Designing an antibody Fv against a WYL domain-containing protein

The binder covers a surface of β-strands and neighbouring loops, rich in tyrosines and lysines, on a WYL domain-containing protein from Companilactobacillus. All structures and binding effects described here are computed predictions, not experimental measurements.

Target, possibly one domain of the protein: MQKIQNDYEKNYHDIKFECTLTKLGVELFYKNNYPNMYLKKVNKVYYLYGGYNQEEFDYMVQYLITLGNNVKINYPQELKDAYLAELKRIIAQY

Starting Fv: VH: EVQLVESGGGLIQPGGSLRLSCAASGLTSGLVISSWVRQAPGKGLEWVSVLLLSGLALYAGSVKGRFTISRDNSKNTLYLQMNSLRAEDTAVYYCARERGRPPAWVWGQGTTVTVSS VL: DIQMTQSPSSLSASVGDRVTITCRASQSVYNYLNWYQQKPGKAPKLLIYAASNLASGVPSRFSGSGSGTDFTLTISSLQPEDFATYYCQQTYYLDDMTFGPGTKVDIK

Predicted starting complex, target first:
């Protein structure tokens, strides 16, 4: 466990992200959360912050889809683009 | 490992201006939240400003309108522009940034600002 | 506005003592609470993040507990290098990122 953690810290490139959530989005996050995501509050606005690596990317996009219209991805652009592409694929089923 | 190094402190007269810099090195890609924290001589820690990934800047009431936080991502550098300095702004100024994973805060060693006639 | 308090404001202890410091937030900060150690002339050093997680390189005699509004830092067996001031910091409310007033731990 310690060796795995040390290797992770030495050899990975953590990609930061920022989302905003609706109040319902916060409730959905609590009900079914995701590792390495953290809530912050600024005035009445709720933020979801954290980091991910490229191996997690597809799973993270799928998780954010479960939040529906209760999440807005602010950063990074590649995460936003992947999220929007998945929505287009979902729409295309109909 | 992330390392933060502040610079730009010094002695300045009331009403003057200074620009503080915080250069980040090491595994900087995971830094999510950027902030400045200060400590007056013999006093506790006081947050000054925070800058979100989106670019939203927030300030303590005591510095609003006088201080501006900004960053240059190409240089991995955070800035604090301090205008209209007052004696009560005298402090050690720390750069402190939060990682996204784990959400640990990393601190610099500080740079000293002294505002006196 | 969120208020952070710490208890006690200072204490005297001997090497080997168990030391307990408490931090209280006026509103829930969930588990978004850090503990720092600071020695004179030095930057704060992160000990505990997210209420209970030991930061890298911090000795296992340090531990944190609590959630919501009430938090505790414990030093199981005080060492000579542990005489310092300890601060808590809530990191949930970004527009009011407040620190506790500090707890000074002195040699008895």
């Amino acid at each position: 466990m310690q060796k795995i953690q040390n290797d992770y810290e030495k050899n990975y490139h953590d990609i930061k992200f920022e989302c905003t959530l609706t109040k319902l989005g916060v409730e959905l996050f609590y009900k079914n959360n995701y590792p390495n995501m953290y809530l912050k509050k600024v005035n009445k606005v709720y933020y979801l912050y954290g980091g991910y690596n490229q191996e997690e990317f597809d799973y993270m996009v799928q998780y954010l889809i479960t939040l529906g219209n209760n999440v807005k991805i602010n950063y990074p652009q590649e995460l936003k683009d992947a999220y929007l592409a998945e929505l287009k694929r979902i729409i295309a089923q109909y | 490992e992330v390392q933060l190094v502040e610079s730009g402190g010094g002695l300045i007269q009331p009403g003057g201006s200074l620009r503080l810099s915080c250069a980040a090195s090491g595994l900087t890609s995971g830094l999510v939240i950027s902030s400045w924290v200060r400590q007056a001589p013999g006093k506790g820690l006081e947050w000054v400003s925070v800058l979100l990934l989106s670019g939203l800047a927030l300030y303590a009431g005591s510095v609003k309108g006088r201080f501006t936080i900004s960053r240059d991502n190409s240089k991995n550098t955070l800035y604090l522009q301090m205008n209209s300095l007052r004696a009560e702004d005298t402090a050690v100024y720390y750069c402190a940034r939060e990682r996204g994973r784990p959400p640990a805060w990393v601190w610099g060693q500080g740079t000293t600002v002294t505002v006196s006639s | 506005d969120i208020q952070m308090t710490q208890s006690p404001s200072s204490l005297s202890a001997s090497v080997g003592d168990r030391v307990t410091i408490t931090c209280r937030a006026s509103q829930s900060v969930y588990n978004y609470l850090n503990w720092y150690q600071q020695k004179p002339g030095k930057a704060p050093k992160l000990l505990i993040y997210a209420a209970s997680n030991l930061a890298s390189g911090v000795p296992s005699r340090f531990s944190g507990s609590g959630s919501g509004t009430d938090f505790t830092l414990t030093i199981s067996s005080l060492q000579p290098e542990d005489f310092a001031t300890y601060y808590c910091q809530q990191t949930y409310y970004l527009d009011d990122m407040t620190f506790g007033p500090g707890t000074k731990v002195d040699i008895k």

Numbering is sequential along each chain rather than following an antibody scheme. Each candidate is made from the current lead, initially the starting Fv, and compared with it.

1. Q: What do heavy S29T, light Y30Q and light D95W do together?
A: The predicted effect is strongly negative, so the starting Fv stays. In it, heavy Ser29 hydrogen-bonds to the backbone of target Asp14, light Tyr30 rests against target Tyr30, and light Asp95 hydrogen-bonds to the backbone of target Asn43. Bulky tryptophan may not fit there, but the candidate cannot be placed reliably and no mutation is isolated.

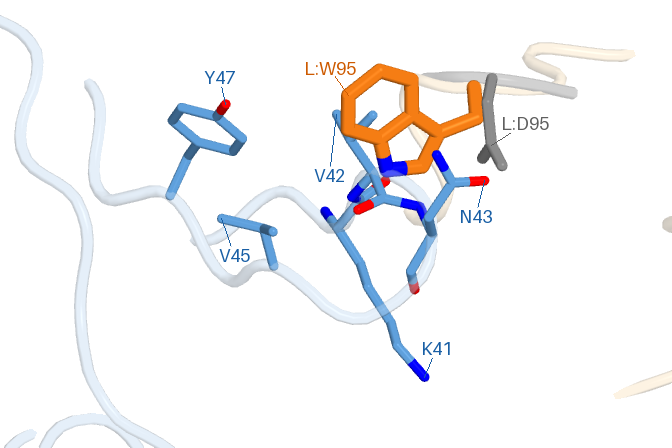
Light D95W, laid onto the earlier pose near target Val42 and Asn43, with the old side chain gray, the new one orange and target residues blue. Dashes in these pictures mark polar contacts in a single prediction; only those that persist from model to model count as bonds in the text.

2. Q: How do heavy T28S and G100L fare?
A: Their predicted effect is positive, and this candidate becomes the current lead. Heavy Gly100 in CDR-H3 only grazes the target, whereas leucine packs against target Asp14, Tyr38 and Gly50 and makes a backbone hydrogen bond to Tyr38. Heavy position 28 has little contact either way, so filling space at 100 is the likelier cause.

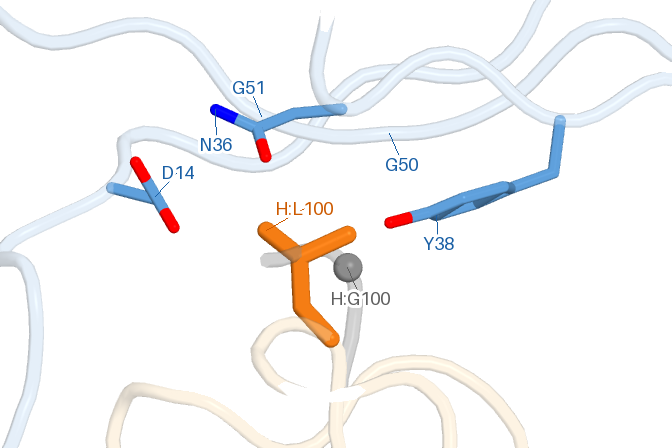
Heavy G100L beside target Asp14, Tyr38 and Gly50.

3. Q: What follows from heavy S29G, heavy L52F and light Y92F?
A: A large negative effect is predicted, and the mutations are dropped. Heavy Ser29 is peripheral, heavy Leu52 sits against target Glu18 and Tyr47, and light Tyr92 lies along target Lys40 and Lys41. Phenylalanine might crowd CDR-H2, or glycine loosen CDR-H1, but no dependable pose is available to check.

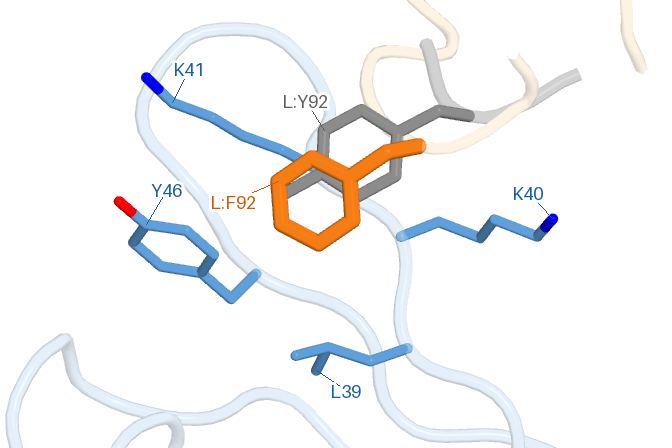
Light Y92F with target Leu39, Lys40 and Lys41.

4. Q: What about heavy L53N and R101M?
A: The predicted effect is strongly negative, and neither is kept. Heavy Leu53 in CDR-H2 contacts target Lys16, Phe17, Glu18 and Tyr75, while heavy Arg101 forms a salt bridge with target Asp14. Polar asparagine probably replaces leucine's packing poorly, though the candidate's placement is uncertain.

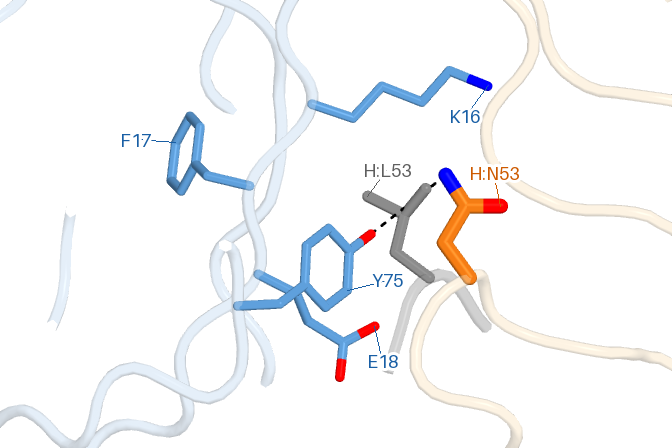
Heavy L53N among target Lys16, Phe17, Glu18 and Tyr75.

5. Q: What does heavy R101L do alone?
A: Its predicted effect is positive, and it is carried forward. Arginine's salt bridge to target Asp14 and hydrogen bond to target Asn36 disappear, and leucine only brushes the surface, so local contacts do not explain the gain. The interface may settle better elsewhere: heavy Ile33 now meets target Lys40, and light Leu94 meets target Tyr49.

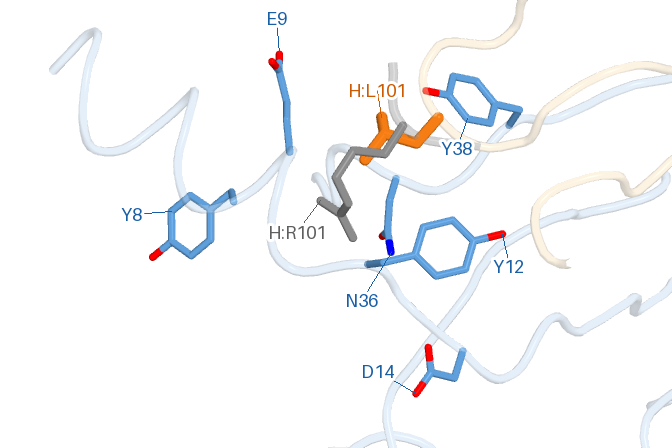
Heavy R101L near target Glu9, Asp14, Asn36 and Tyr38.

6. Q: How do heavy L31I, heavy L56K and light Y92F compare?
A: The predicted effect is about neutral, leaving the current lead in place. Both heavy positions remain at the fringe. Light Phe92 keeps tyrosine's packing along target Leu39 to Lys41 and its backbone hydrogen bond, suggesting that the hydroxyl is dispensable.

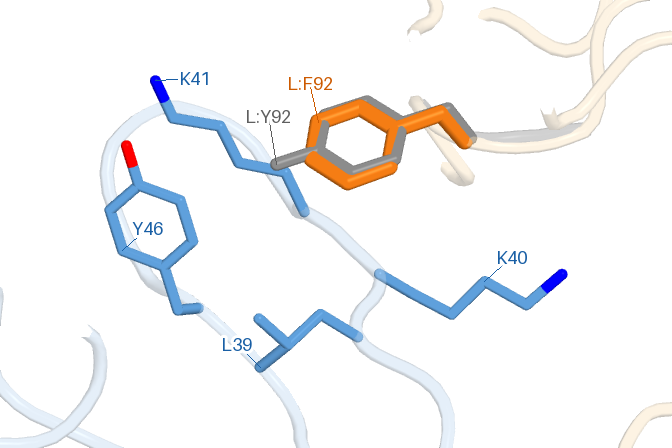
Light Y92F alongside target Leu39, Lys40, Lys41 and Tyr46.

7. Q: What happens with heavy P103S, light Y92L and light L94Y?
A: The set is discarded, with a strongly negative predicted effect. In the current lead, heavy Pro103 rests on target Tyr38, and light Tyr92 and Leu94 both pair backbone to backbone with target Lys41. Reshaping their side chains could upset this fit, but the new contacts cannot be modelled with confidence.

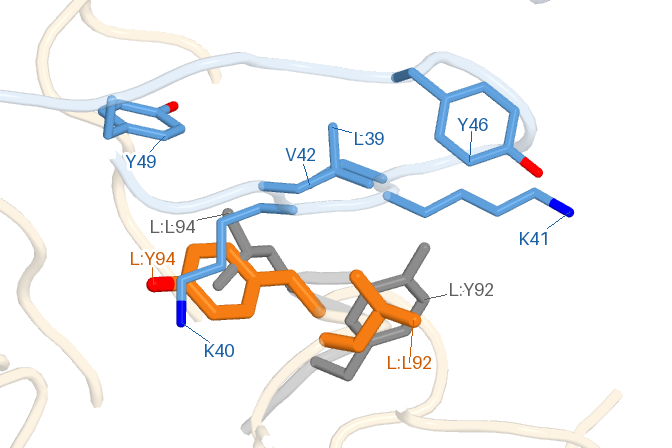
Light Y92L and L94Y near target Lys40, Lys41, Val42 and Tyr49.

8. Q: What comes of heavy L101D, light Y30D and light N53R?
A: The predicted effect is positive, and all three enter the current lead. Unlike leucine, heavy Asp101 packs against target Tyr12 and forms a salt bridge with target Lys16. Heavy Leu100 also gains contact with target Tyr49. Light Asp30 only skims target Tyr30, and light Arg53 makes no lasting contact, so the new charge pair is a plausible but unisolated cause.

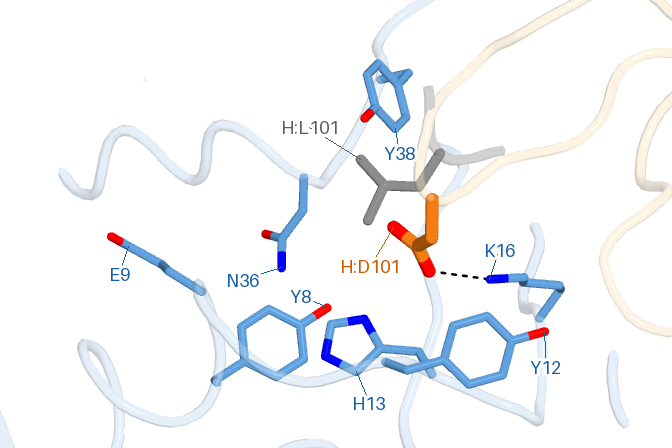
Heavy L101D with target Tyr12, Lys16 and Tyr38.

9. Q: What do heavy I33E, L53D and L56V change?
A: Their predicted effect is strongly negative, and none is retained. Heavy Ile33 lies against target Lys40 and Tyr49, heavy Leu53 against target Phe17 and Glu18, and heavy Leu56 at the rim. No reliable pose emerges, but burying carboxylates is costly, and heavy Asp53 could repel target Glu18.

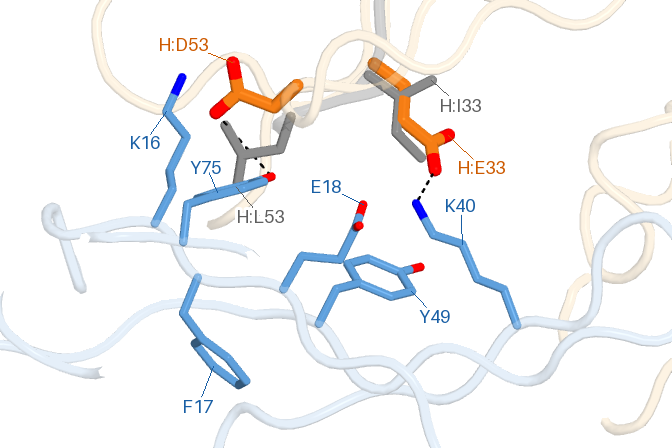
Heavy L53D and I33E near target Phe17, Glu18, Lys40 and Tyr49.

10. Q: How does a candidate with heavy L53Y, S54N and L100Q perform?
A: It is set aside, its predicted effect strongly negative. Heavy Leu53 and Ser54 both hydrogen-bond to target Glu18, while heavy Leu100 contacts target Lys16, Tyr38 and Tyr49. Larger residues may crowd CDR-H2, and glutamine may suit the tyrosine rings less, although the new arrangement is unresolved.

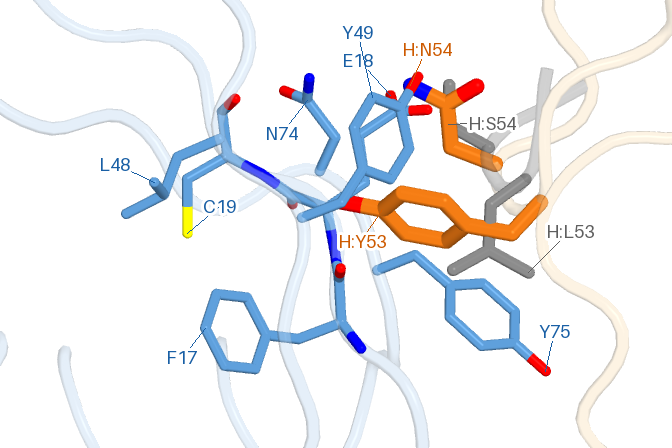
Heavy L53Y and S54N, laid onto the earlier pose near target Phe17, Glu18, Asn74 and Tyr75.

11. Q: What is the result of heavy E98Q with L100Q?
A: The predicted effect is negative and large, so the current lead stands. Heavy Gln98 trades glutamate's salt bridge with target Lys40 for a hydrogen bond to target Tyr49. Heavy Gln100 finds hydrogen bonds but gives up leucine's packing on target Lys16, Tyr38 and Tyr49, and heavy Asp101 loses its salt bridge. The new contacts apparently cannot compensate.

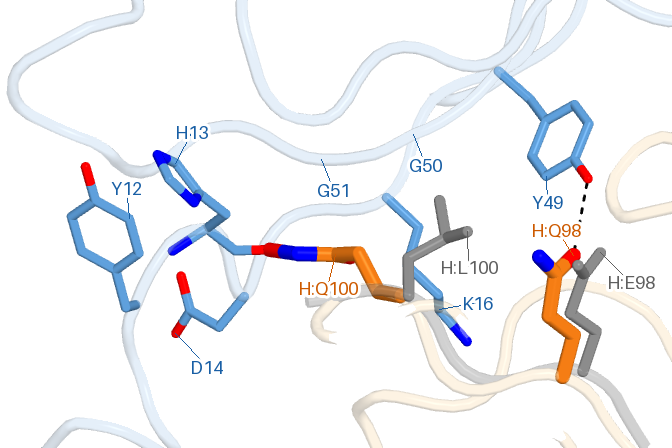
Heavy L100Q and E98Q with target His13, Lys16, Tyr49 and Gly50.

12. Q: What does heavy L27M do?
A: The predicted effect is essentially neutral, and leucine stays. Heavy Leu27 in CDR-H1 scarcely reaches target Tyr12, and methionine makes no consistent contact, so there seems little to gain or lose.

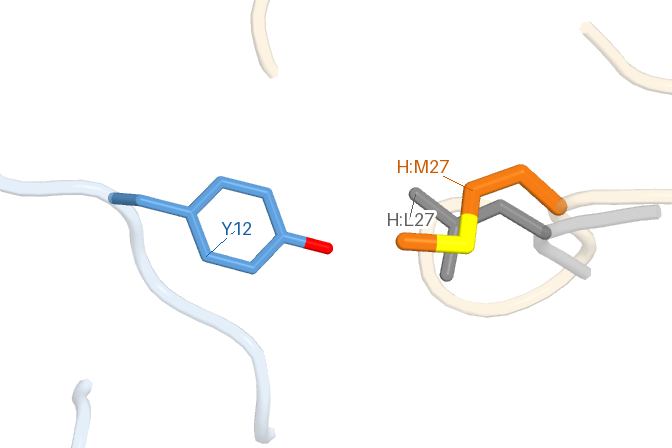
Heavy L27M near target Tyr12.

13. Q: What about heavy L100V, heavy D101R and light D30Y?
A: A negative effect is predicted, and they are not adopted. Heavy Val100 contacts target Asp14 and Gly50 in place of leucine's packing partners. Heavy Arg101 pairs with target Asp14 and Glu56 instead of Lys16, and light Tyr30 holds no stable contact. Engaging target Lys16 and the nearby tyrosines may matter more than reaching those acids.

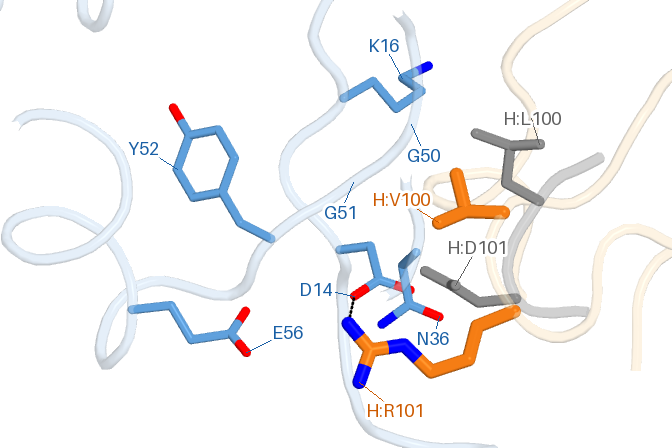
Heavy D101R and L100V beside target Asp14, Lys16, Gly50 and Glu56.

14. Q: How do heavy V32A and L53N turn out?
A: The predicted effect is strongly negative, and both are dropped. Heavy Ala32 hardly reaches target Lys16, which valine packs against. Heavy Asn53 keeps target Tyr75 but loses Lys16, Phe17 and Glu18. Heavy Asp101's salt bridge also goes, suggesting a looser hold on this strand.

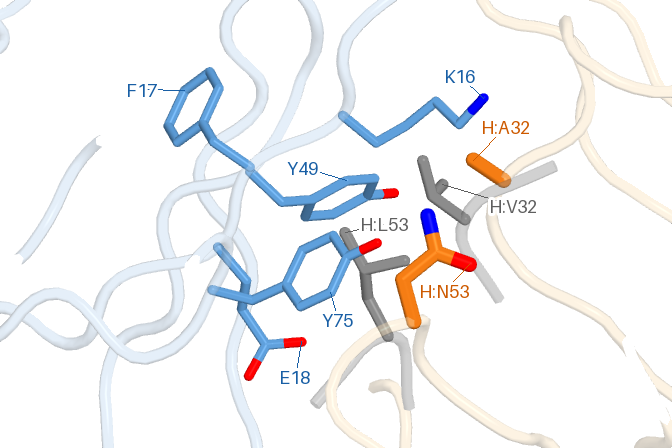
Heavy L53N and V32A with target Lys16, Phe17, Glu18 and Tyr75.

15. Q: What follows from heavy R99I, light T91D and light Y92F?
A: Little change is predicted, and the current lead remains. Light Asp91 keeps threonine's backbone hydrogen bond to target Lys40 and adds a salt bridge, light Phe92 preserves tyrosine's contacts, and heavy position 99 stays marginal. Target Lys40 already pairs with heavy Glu98, so another acid may add little, or lost packing by heavy Ile33 and light Leu94 may offset it.

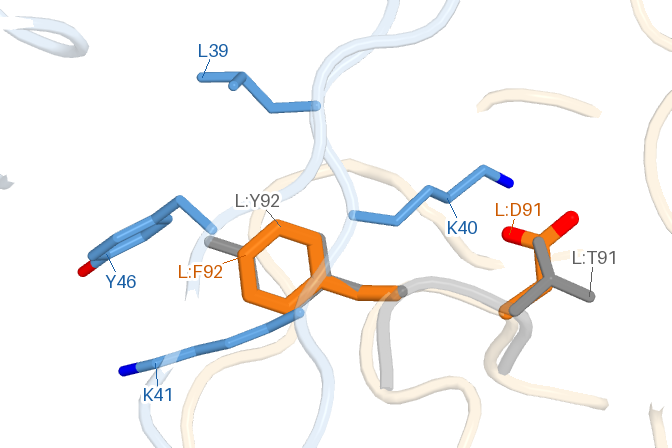
Light Y92F and T91D alongside target Leu39, Lys40 and Lys41.

16. Q: What does light L94A do alone?
A: Its predicted effect is strongly negative, so leucine is retained. Alanine keeps the contact with target Lys40 and the backbone hydrogen bond with Lys41, but no longer reaches target Val42 or Tyr49. Backbone pairing in CDR-L3 appears to need hydrophobic packing beside it.

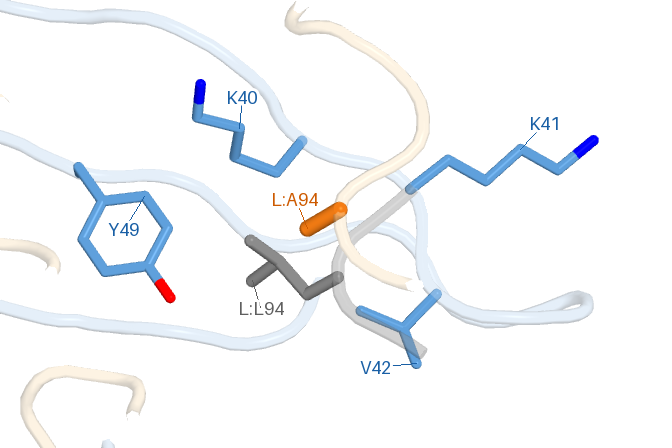
Light L94A among target Lys40, Lys41, Val42 and Tyr49.

17. Q: How do light T91Y and Y92V fare?
A: The predicted effect is negative, and neither is kept. Light Tyr91 loses threonine's backbone hydrogen bond to target Lys40. Light Val92 still pairs with the backbone of target Lys41 but lacks the ring's packing along target Leu39 to Lys41. Either loss could contribute.

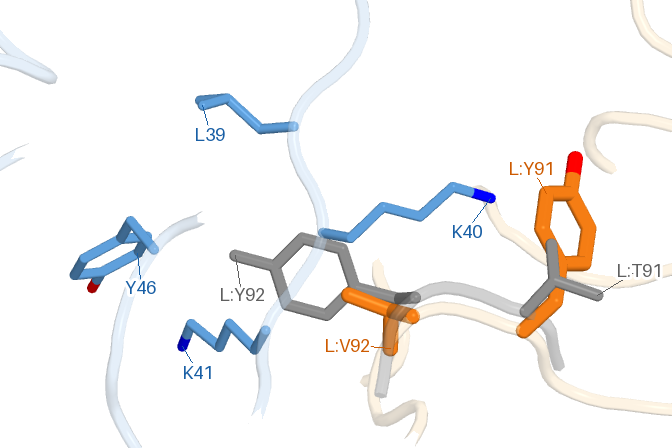
Light Y92V and T91Y near target Leu39, Lys40 and Lys41.

18. Q: What happens with heavy L53T?
A: A strongly negative effect is predicted, and the current lead is unchanged. Leucine spans target Lys16, Phe17, Glu18 and Tyr75, whereas threonine merely grazes Glu18. Neighbouring heavy Ser54 also loses its backbone hydrogen bond to target Glu18, which suggests that leucine helps seat the loop.

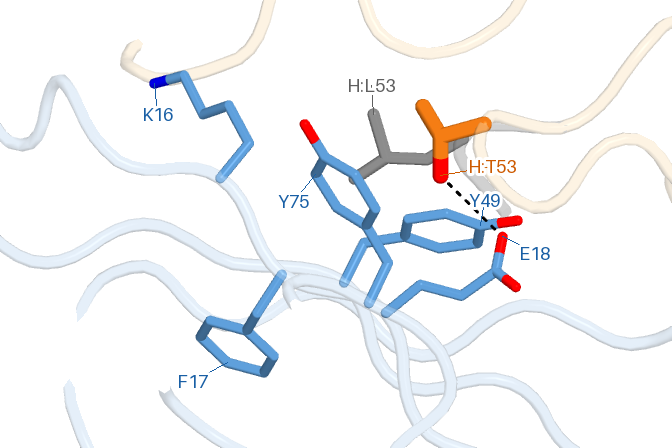
Heavy L53T beside target Lys16, Phe17, Glu18 and Tyr75.

The best design overall is candidate 8, predicted to be far better than the start. It carries heavy T28S, G100L and R101D, with light Y30D and N53R.

Final Fv: VH: EVQLVESGGGLIQPGGSLRLSCAASGLSSGLVISSWVRQAPGKGLEWVSVLLLSGLALYAGSVKGRFTISRDNSKNTLYLQMNSLRAEDTAVYYCARERLDPPAWVWGQGTTVTVSS VL: DIQMTQSPSSLSASVGDRVTITCRASQSVDNYLNWYQQKPGKAPKLLIYAASRLASGVPSRFSGSGSGTDFTLTISSLQPEDFATYYCQQTYYLDDMTFGPGTKVDIK

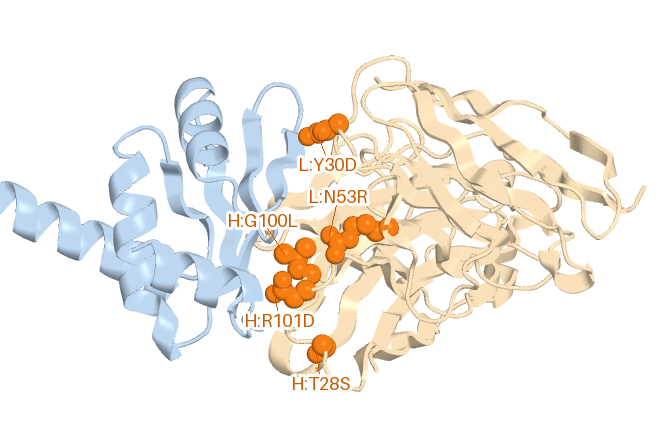
The whole final complex, with the target pale blue, the binder pale orange and side chains that differ from the start as orange spheres.

The predictions favor a binder that combines backbone hydrogen bonds to the target's strands with well-fitted nonpolar side chains. The clearest cases, each tested alone, are leucine at heavy 53, against target Lys16 to Glu18 and Tyr75, and leucine at light 94, against target Val42 and Tyr49. Combined mutations also support leucine at heavy 100, over target Tyr38 and Tyr49, and an aromatic ring, tyrosine or phenylalanine, at light 92.

Around this packing, the predictions favor acids facing the target's lysines: heavy Glu98 for Lys40 and heavy Asp101 for Lys16, though neither is tested alone. They disfavor shortening the key leucines, making heavy 53 or 100 polar, and keeping arginine at heavy 101 despite its salt bridges. Swaps at the rim, such as heavy 27, are expected to matter little.